# Side-chain changes in a minibinder against a Nocardia DUF1801 protein

The surface covered by this minibinder lay across the strands and loops of a DUF1801 domain-containing protein from Nocardia. It included an aromatic patch of tryptophan and tyrosines, a basic region of arginines and lysines interspersed with serines, a methionine-bearing loop and a short turn with two glycines.

Target sequence: MTAPDPTDIEEYLAGVDGRRAEELRLLHSVIRTSAPGFAPVLVESGGAPLLGYGLLPYKSKSMKQPSEWPVVSLAPRKNYVSLYISAVIDGRYVPEIHADRLGKVSCGKSCIRFKRLTDLNLDAIGEILADLEKRWRAGEKLYGEH

Starting binder, 91 residues: MLEELLKELVEIFEKLKKKGVKKIELEFDDEGLGVFQDAIEDLIFDFFDGDYTLEEFKKRLKKILEQFNPDPVKSFLKKSKEEYKKYLEKQ

Predicted complex (target, then binder):
Amino acid sequence: MTAPDPTDIEEYLAGVDGRRAEELRLLHSVIRTSAPGFAPVLVESGGAPLLGYGLLPYKSKSMKQPSEWPVVSLAPRKNYVSLYISAVIDGRYVPEIHADRLGKVSCGKSCIRFKRLTDLNLDAIGEILADLEKRWRAGEKLYGEH
Amino acid sequence: MLEELLKELVEIFEKLKKKGVKKIELEFDDEGLGVFQDAIEDLIFDFFDGDYTLEEFKKRLKKILEQFNPDPVKSFLKKSKEEYKKYLEKQ
Repeated sequence: MTAPDPTDIEEYLAGVDGRRAEELRLLHSVIRTSAPGFAPVLVESGGAPLLGYGLLPYKSKSMKQPSEWPVVSLAPRKNYVSLYISAVIDGRYVPEIHADRLGKVSCGKSCIRFKRLTDLNLDAIGEILADLEKRWRAGEKLYGEH
Repeated sequence: MLEELLKELVEIFEKLKKKGVKKIELEFDDEGLGVFQDAIEDLIFDFFDGDYTLEEFKKRLKKILEQFNPDPVKSFLKKSKEEYKKYLEKQ
């Protein structure tokens, strides 16, 4: 699989409920506007497609081989949306750092889970992503230890 | 080796699903695995919600775990067993 162009978002959204698809288009626009250098890409997680942004090299000691992983990715689930921000700053995942300003969400380490887009603080998301793109353009390694 | 570990993991999560569990908290020991931890948790949530057959869940979990050396997977299995025991003790 190669990196998709922007028109592939509509193919990804095929089969997604119309309200959810509208929410994902807006979130896609926020990501693209806030971090335009994080180019969109379709990747697999457990055999299922994810819509990702900013495919960068990644390798940890626990992995058999180096891989590539998007800095930002999203997946509509049956009852929620998972927004992943896989970047690490000072040993902490970005969603962990900002958990109290993300809105009405359930926050894991790299995952922000929300039921409706209006539950998510989009201004905070935009600020976080713009900062991550700035760091990346300055040469910072966004996945921490390597 | 991975097939044996996978079989045990799948059995644990199938049993939890049958008991109506909607959430389980797991954590890998290695911070480098955190990139995938939430993806595994989402897969488990989706399995608990009935989004996958048992075979689909097994295939997807296997694909994620195949990226790791054996030791992290063994640790994940051990933690999964511990969480299952904790759940049973609180019933």

All structures and binding effects described here were computed, not measured.

In the starting design, the binder's second helix ran across the aromatic patch and the basic region. Its third helix met the glycine turn, and the loop that followed lay alongside target residues K61 to K64. Each design made one change to the current lead, meaning the best design up to that point, and was compared with it.

## Design 1: E27->F

Binder E27 sat in a loop at the edge of the interface, just grazing target K109. Introduced into the binder, E27->F gave a lower predicted affinity. The phenylalanine found no stable partner, and a backbone hydrogen bond between binder Q67 and target K64 disappeared. An aromatic ring with nothing to rest against probably suited this edge less well than a charged group.

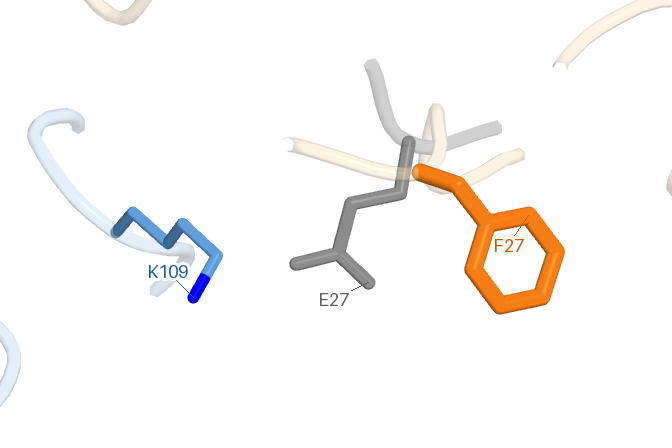
E27->F beside target K109, with the old side chain in gray, the new one in orange and the target residue in blue. These views use one predicted model apiece and draw its polar contacts as dashes; only those that persist from model to model count as bonds in the text.

## Design 2: R60->E

R60, in the binder's third helix, rested against target G46. Against the target, R60->E was a large predicted regression from the current lead. The binder could no longer be placed reliably. Glutamate may have been too short to cover the glycine turn, and its charge would be a poor match for exposed backbone carbonyls.

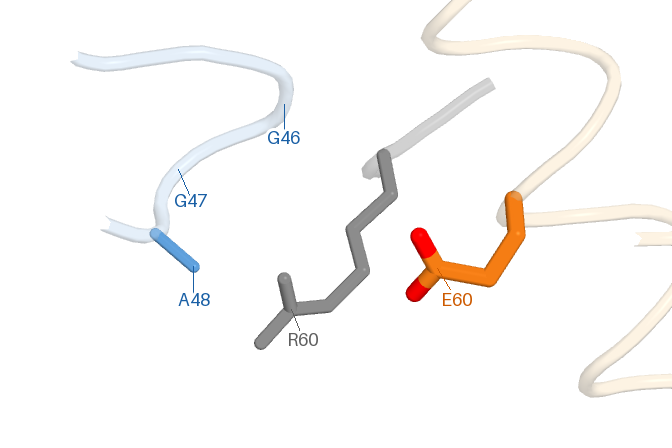
R60->E with target G46, G47 and A48.

## Design 3: F45->I

F45, in the binder's second helix, made only glancing contact with target Y80 and R113. With isoleucine there, predicted binding held about steady, and the starting design remained the lead. I45 packed against both residues and binder E31 reached target H146, but binder F36 lost its packing. These gains and losses may have cancelled.

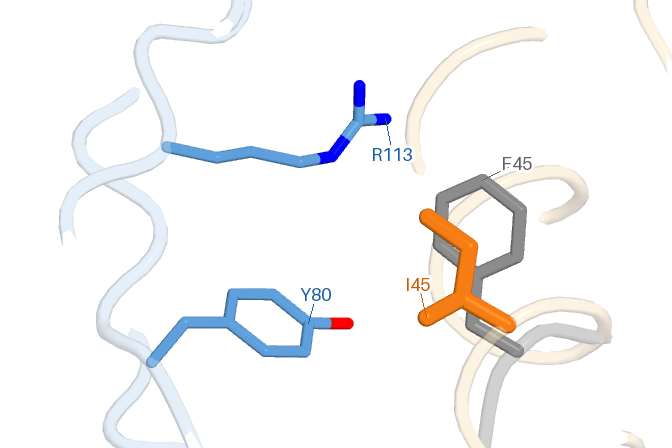
F45->I with target Y80 and R113.

## Design 4: D38->Y

Binder D38, in the second helix, touched target Y84 and C111, hydrogen-bonded to the K109 to C111 segment and formed a salt bridge with R113. D38->Y compromised the predicted affinity. The tyrosine lay against target W69, Y84 and S86 instead, and this aromatic packing apparently did not repay the loss of the polar network.

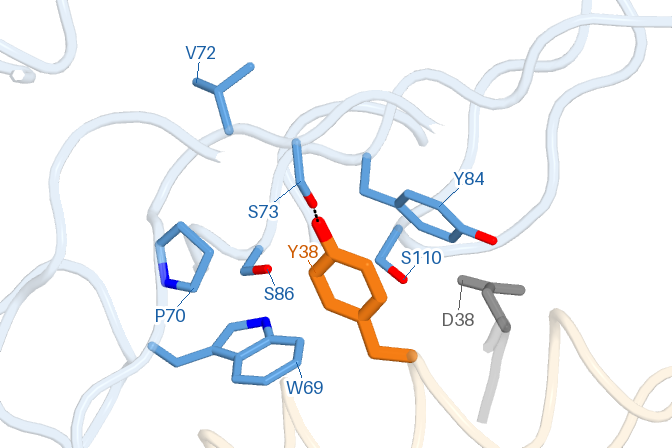
D38->Y among target residues including W69, Y84, S86 and S110.

## Design 5: V35->A

V35, early in the binder's second helix, nestled against target Y58, W69 and S86, while its backbone hydrogen-bonded to Y93. V35->A was a severe predicted step back from the current lead. No dependable binding arrangement emerged. Alanine lacks just two methyl groups of valine, which suggested that filling this spot on the aromatic patch helped anchor the whole helix.

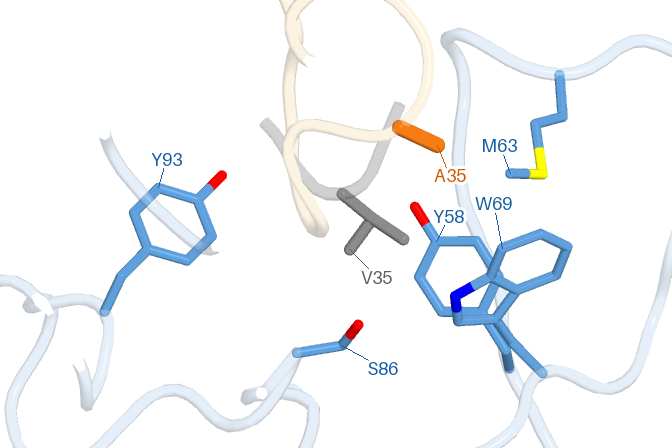
V35->A with target Y58, M63, W69, S86 and Y93.

## Design 6: D38->W

Tryptophan next replaced binder D38, the partner of target R113 and the segment around S110. Modelled binding deteriorated versus the current lead. The indole contacted target W69, Y84 and S110 but reproduced none of the aspartate's polar bonds. Like tyrosine, it seemed too bulky to sit where the short side chain had.

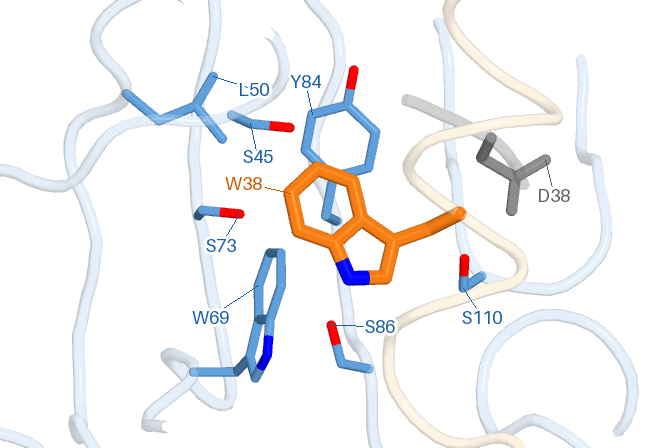
D38->W among target residues including W69, Y84 and S110.

## Design 7: F68->L

F68, in the loop after the binder's third helix, leaned on target S62 and M63. F68->L gave an improved predicted affinity, and this design became the current lead.

Leucine kept only the S62 contact. Elsewhere, binder D49 gained a hydrogen bond to target N79, while binder G34 and F36 lost contacts with target Y93 and Y58, respectively. A smaller nonpolar side chain may have let the two loops settle together more easily, although the contacts did not clearly explain the gain.

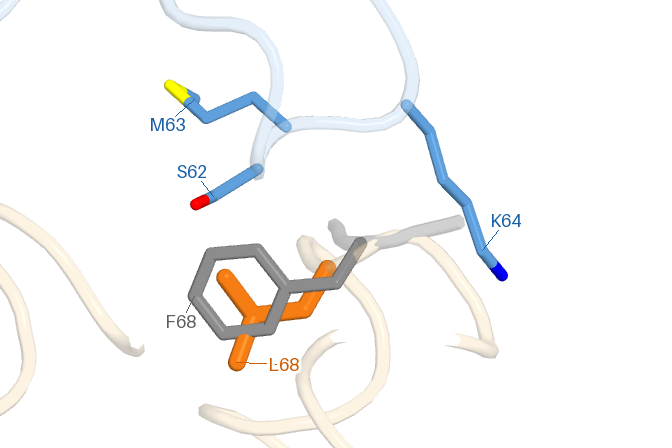
F68->L with target S62, M63 and K64.

## Design 8: D42->N

Binder D42, midway along the second helix, formed salt bridges with target R77 and R113, hydrogen-bonded to S82 and Y84, and touched Y80. D42->N was a computed regression from the current lead. Asparagine touched target Y84 and hydrogen-bonded to S110, with both salt bridges gone. Because the two side chains are nearly the same size, the missing charge was the likely cause.

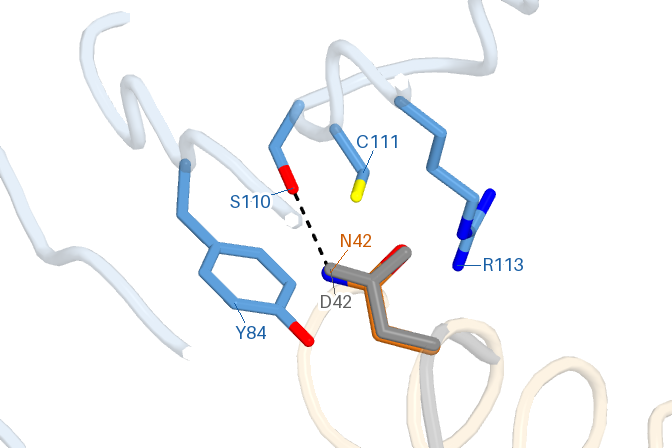
D42->N with target Y84, S110, C111 and R113, the old binder superimposed on the new pose.

## Design 9: D42->A

Alanine removed the same binder carboxylate from between target R77 and R113. Predicted binding weakened relative to the current lead. A42 only brushed target R77, Y80 and Y84, and binder D38 lost hydrogen bonds as well. Taken with the asparagine result, this pointed to a need for an acid between the two arginines.

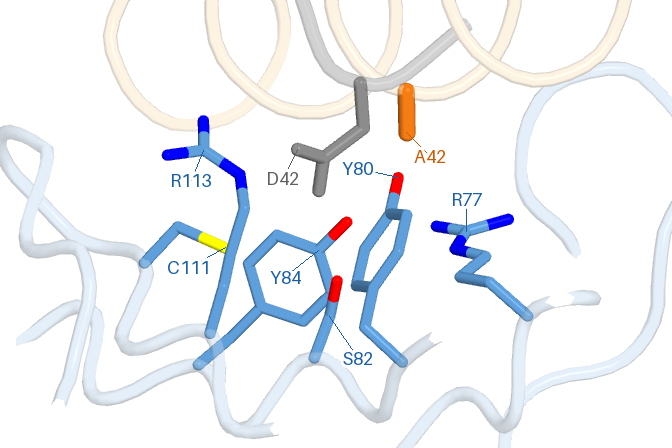
D42->A among target residues including R77, Y80, Y84 and R113.

## Design 10: F36->I

In the current lead, F36 of the binder's second helix lay against target M63 and W69. Introducing F36->I reduced the expected affinity. Isoleucine retained M63 but not W69, and binder D38 gave up several contacts. The shorter, branched side chain probably could not span the surface that the ring had covered.

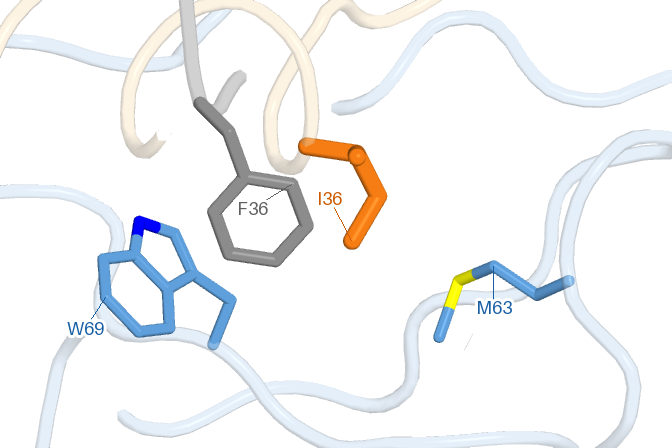
F36->I with target M63 and W69.

## Design 11: D38->S

Binder D38 still engaged target K109, S110, C111 and R113. Against the target, D38->S amounted to no real predicted change, and it was not carried forward. Serine kept a hydrogen bond to target S110 and packed against Y84 and C111, while binder E31 gained a hydrogen bond to target S60. Small size and hydrogen bonding thus seemed to matter more here than charge.

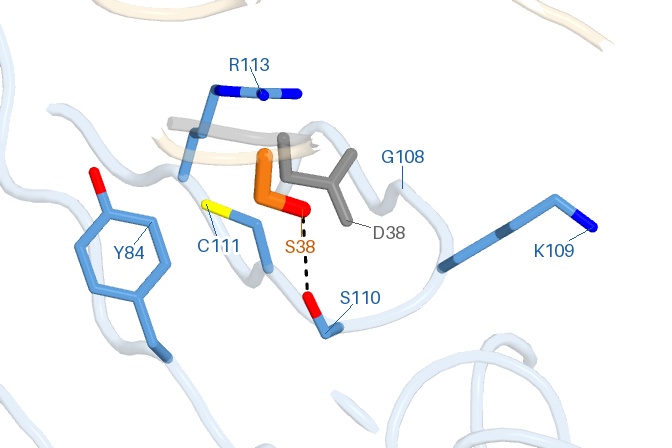
D38->S among target residues including Y84, S110, C111 and R113.

## Design 12: D38->W

Tryptophan again replaced the aspartate beside target S110 and R113, this time in a binder carrying L68. Computed binding deteriorated sharply versus the current lead. W38 spread over target W69, Y84, S86, Y93 and S110 without forming polar bonds, and binder D42 lost its packing against target R77 and Y80. Despite its broad contact, the ring may have shifted the helix out of its preferred seat.

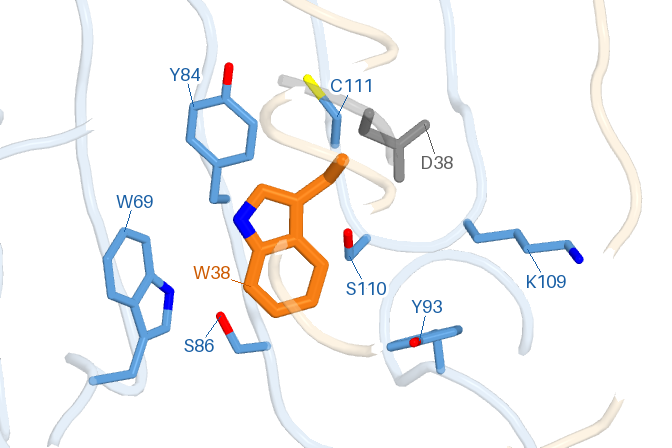
D38->W among target residues including W69, Y84, S86, Y93 and S110.

## Design 13: A39->L

A39, in the binder's second helix, touched only target Y84. With A39->L, the predicted affinity improved, giving a new lead that carried both L39 and L68.

Leucine kept Y84 and also reached target S45 and W69. Binder D30 and L33 picked up contacts with target S62, although binder D38 lost its salt bridge. The larger nonpolar side chain probably filled space beside the aromatic patch that alanine had left empty.

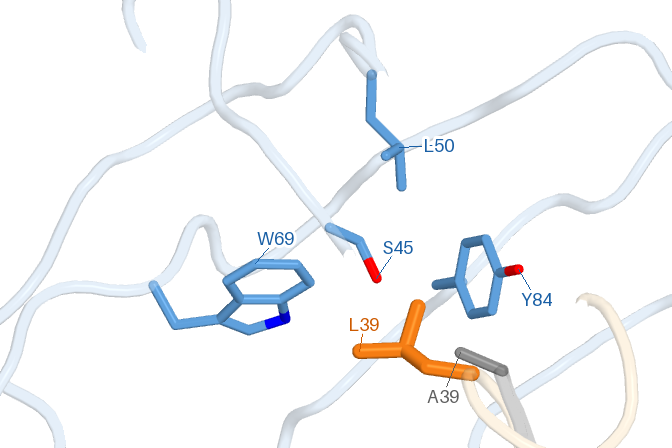
A39->L with target S45, L50, W69 and Y84.

## Design 14: L68->E

Binder L68 rested on target S62. L68->E was a major predicted regression from the current lead. Glutamate left S62 and merely skimmed target W69, while binder F36 lost target M63. A carboxylate is costly to remove from water, which may have driven it away from the target's loop and rearranged the neighboring contacts.

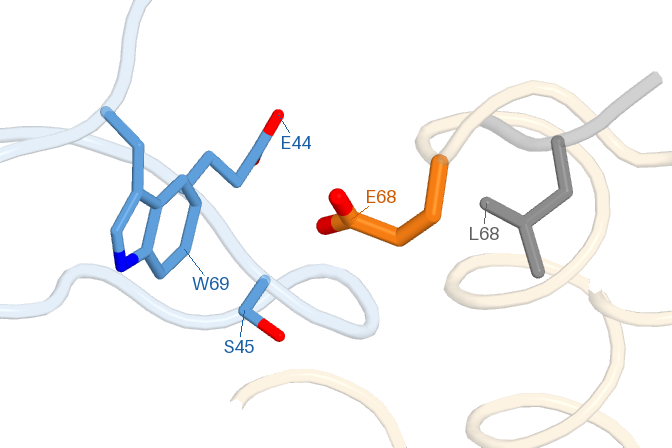
L68->E with target E44, S45 and W69, the old binder superimposed on the new pose.

## Design 15: F45->I

Binder F45, still only lightly in touch with target Y80 and R113, was changed to isoleucine in the presence of L39 and L68. Modelled binding stayed roughly level, and the lead kept F45. I45 settled against target Y80, while binder D30, L33 and G34 lost their contacts. Two similar outcomes suggested that either hydrophobic side chain would serve.

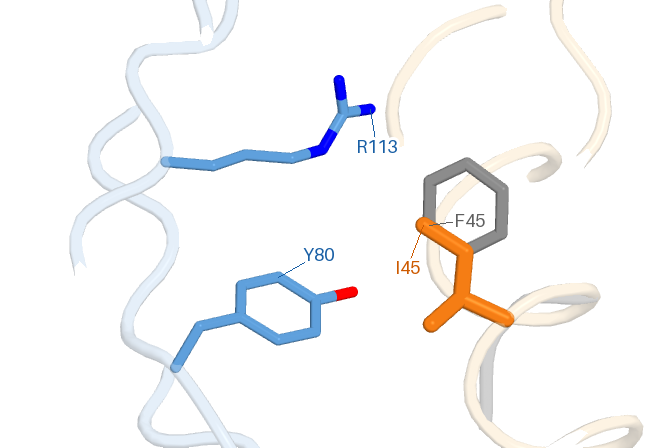
F45->I beside target Y80 and R113.

## Design 16: N69->R

Binder loop residue N69 hydrogen-bonded to the backbone of target K61 and S62 and touched K64. N69->R left the predicted affinity essentially conserved and was not adopted. Arginine preserved these contacts and added packing against target K61 and M63. The bond to S62 ran from backbone to backbone, which may partly explain the tolerance for such a different side chain.

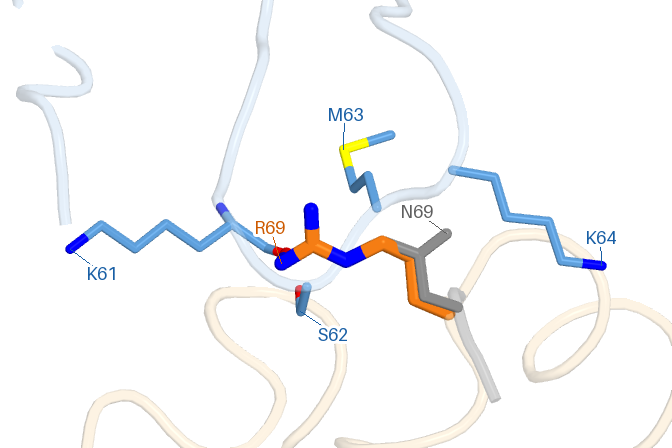
N69->R with target K61, S62, M63 and K64.

## Design 17: G32->E

G32, in the loop before the binder's second helix, lay just within reach of target Y58, S60 and Y93. G32->E was a predicted setback from the current lead. E32 made a backbone hydrogen bond to target S62, while binder D30, L33 and G34 lost contacts. Those same losses had been tolerated in other designs, so they did not explain the result. The loop may have depended on glycine's flexibility.

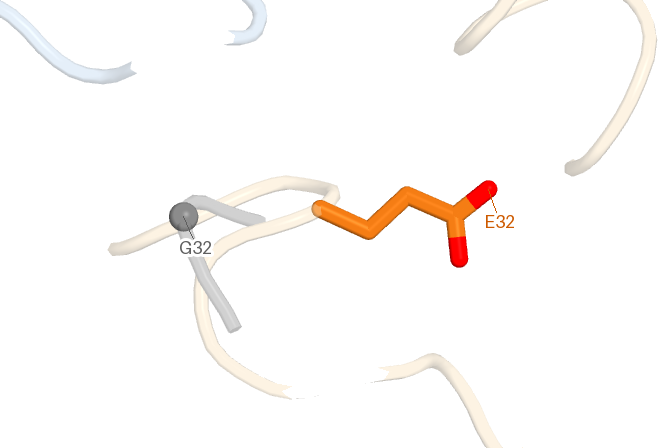
G32->E, with the old binder superimposed on the new pose.

## Design 18: D51->V

D51, in the loop after the binder's second helix, lay against target K78. With valine there, predicted binding improved over the current lead, and V51 was carried forward with L39 and L68.

Valine also packed against K78, and binder D38 regained its salt bridge with target R113, while binder D30, L33 and G34 lost contacts. Lysine has a long nonpolar stem beneath its charged tip, and valine may have matched that stem better than aspartate did.

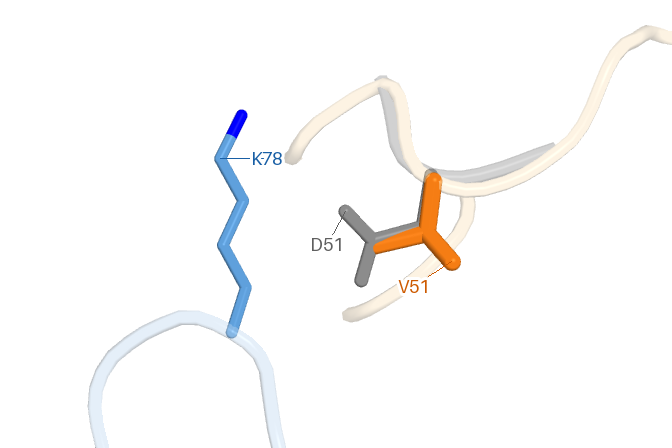
D51->V with target K78.

## Design 19: L68->D

Binder L68 still sat against target S62. Introduced into the binder, L68->D gave a greatly compromised predicted affinity, and the lead kept its leucine. Aspartate made only faint contact with target S60 and M63, and binder F36 again lost M63. The parallel with glutamate suggested that negative charge was the problem at this position.

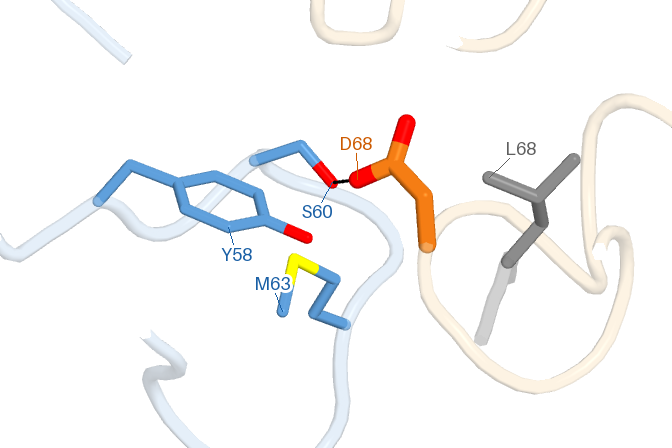
L68->D with target Y58, S60 and M63, the old binder superimposed on the new pose.

## The final lead: A39->L, D51->V and F68->L

Design 18 was the best overall, and its predicted binding was far better than that of the starting design.

Final binder sequence: MLEELLKELVEIFEKLKKKGVKKIELEFDDEGLGVFQDLIEDLIFDFFDGVYTLEEFKKRLKKILEQLNPDPVKSFLKKSKEEYKKYLEKQ

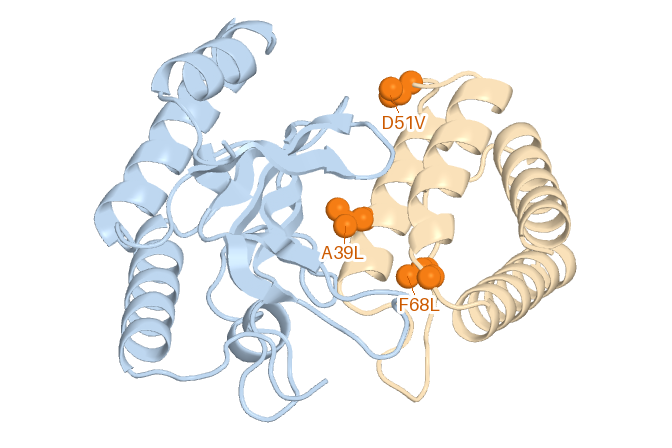
The whole final complex, with the target in pale blue, the binder in pale orange and the side chains that differ from the start as orange spheres.

## What this target wanted from a binder

The predictions favored an interface carried mainly by the binder's second helix. Toward the target's aromatic patch and M63, that helix did best with nonpolar side chains of sufficient size: valine at 35, phenylalanine at 36 and leucine at 39. Toward the basic region, the models favored aspartate at binder position 42, bridging target R77 and R113, and a small hydrogen-bonding residue, aspartate or serine, at binder position 38. Binder E41 and D46 added salt bridges to the same arginines but were never varied.

Around this core, the predictions favored binder R60 over the glycine turn, L68 against target S62, V51 against target K78, and glycine at binder position 32. Binder position 45 accepted phenylalanine or isoleucine, and position 69 asparagine or arginine.

The binder changes predicted to harm binding were acids at 32, 60 or 68, aromatic rings at 27 or 38, smaller side chains at 35 or 36, and loss of the charge at 42. Although the target's surface was rich in basic residues, added negative charge was disfavored wherever it was tried, and every predicted gain came from an aliphatic side chain suited to its site.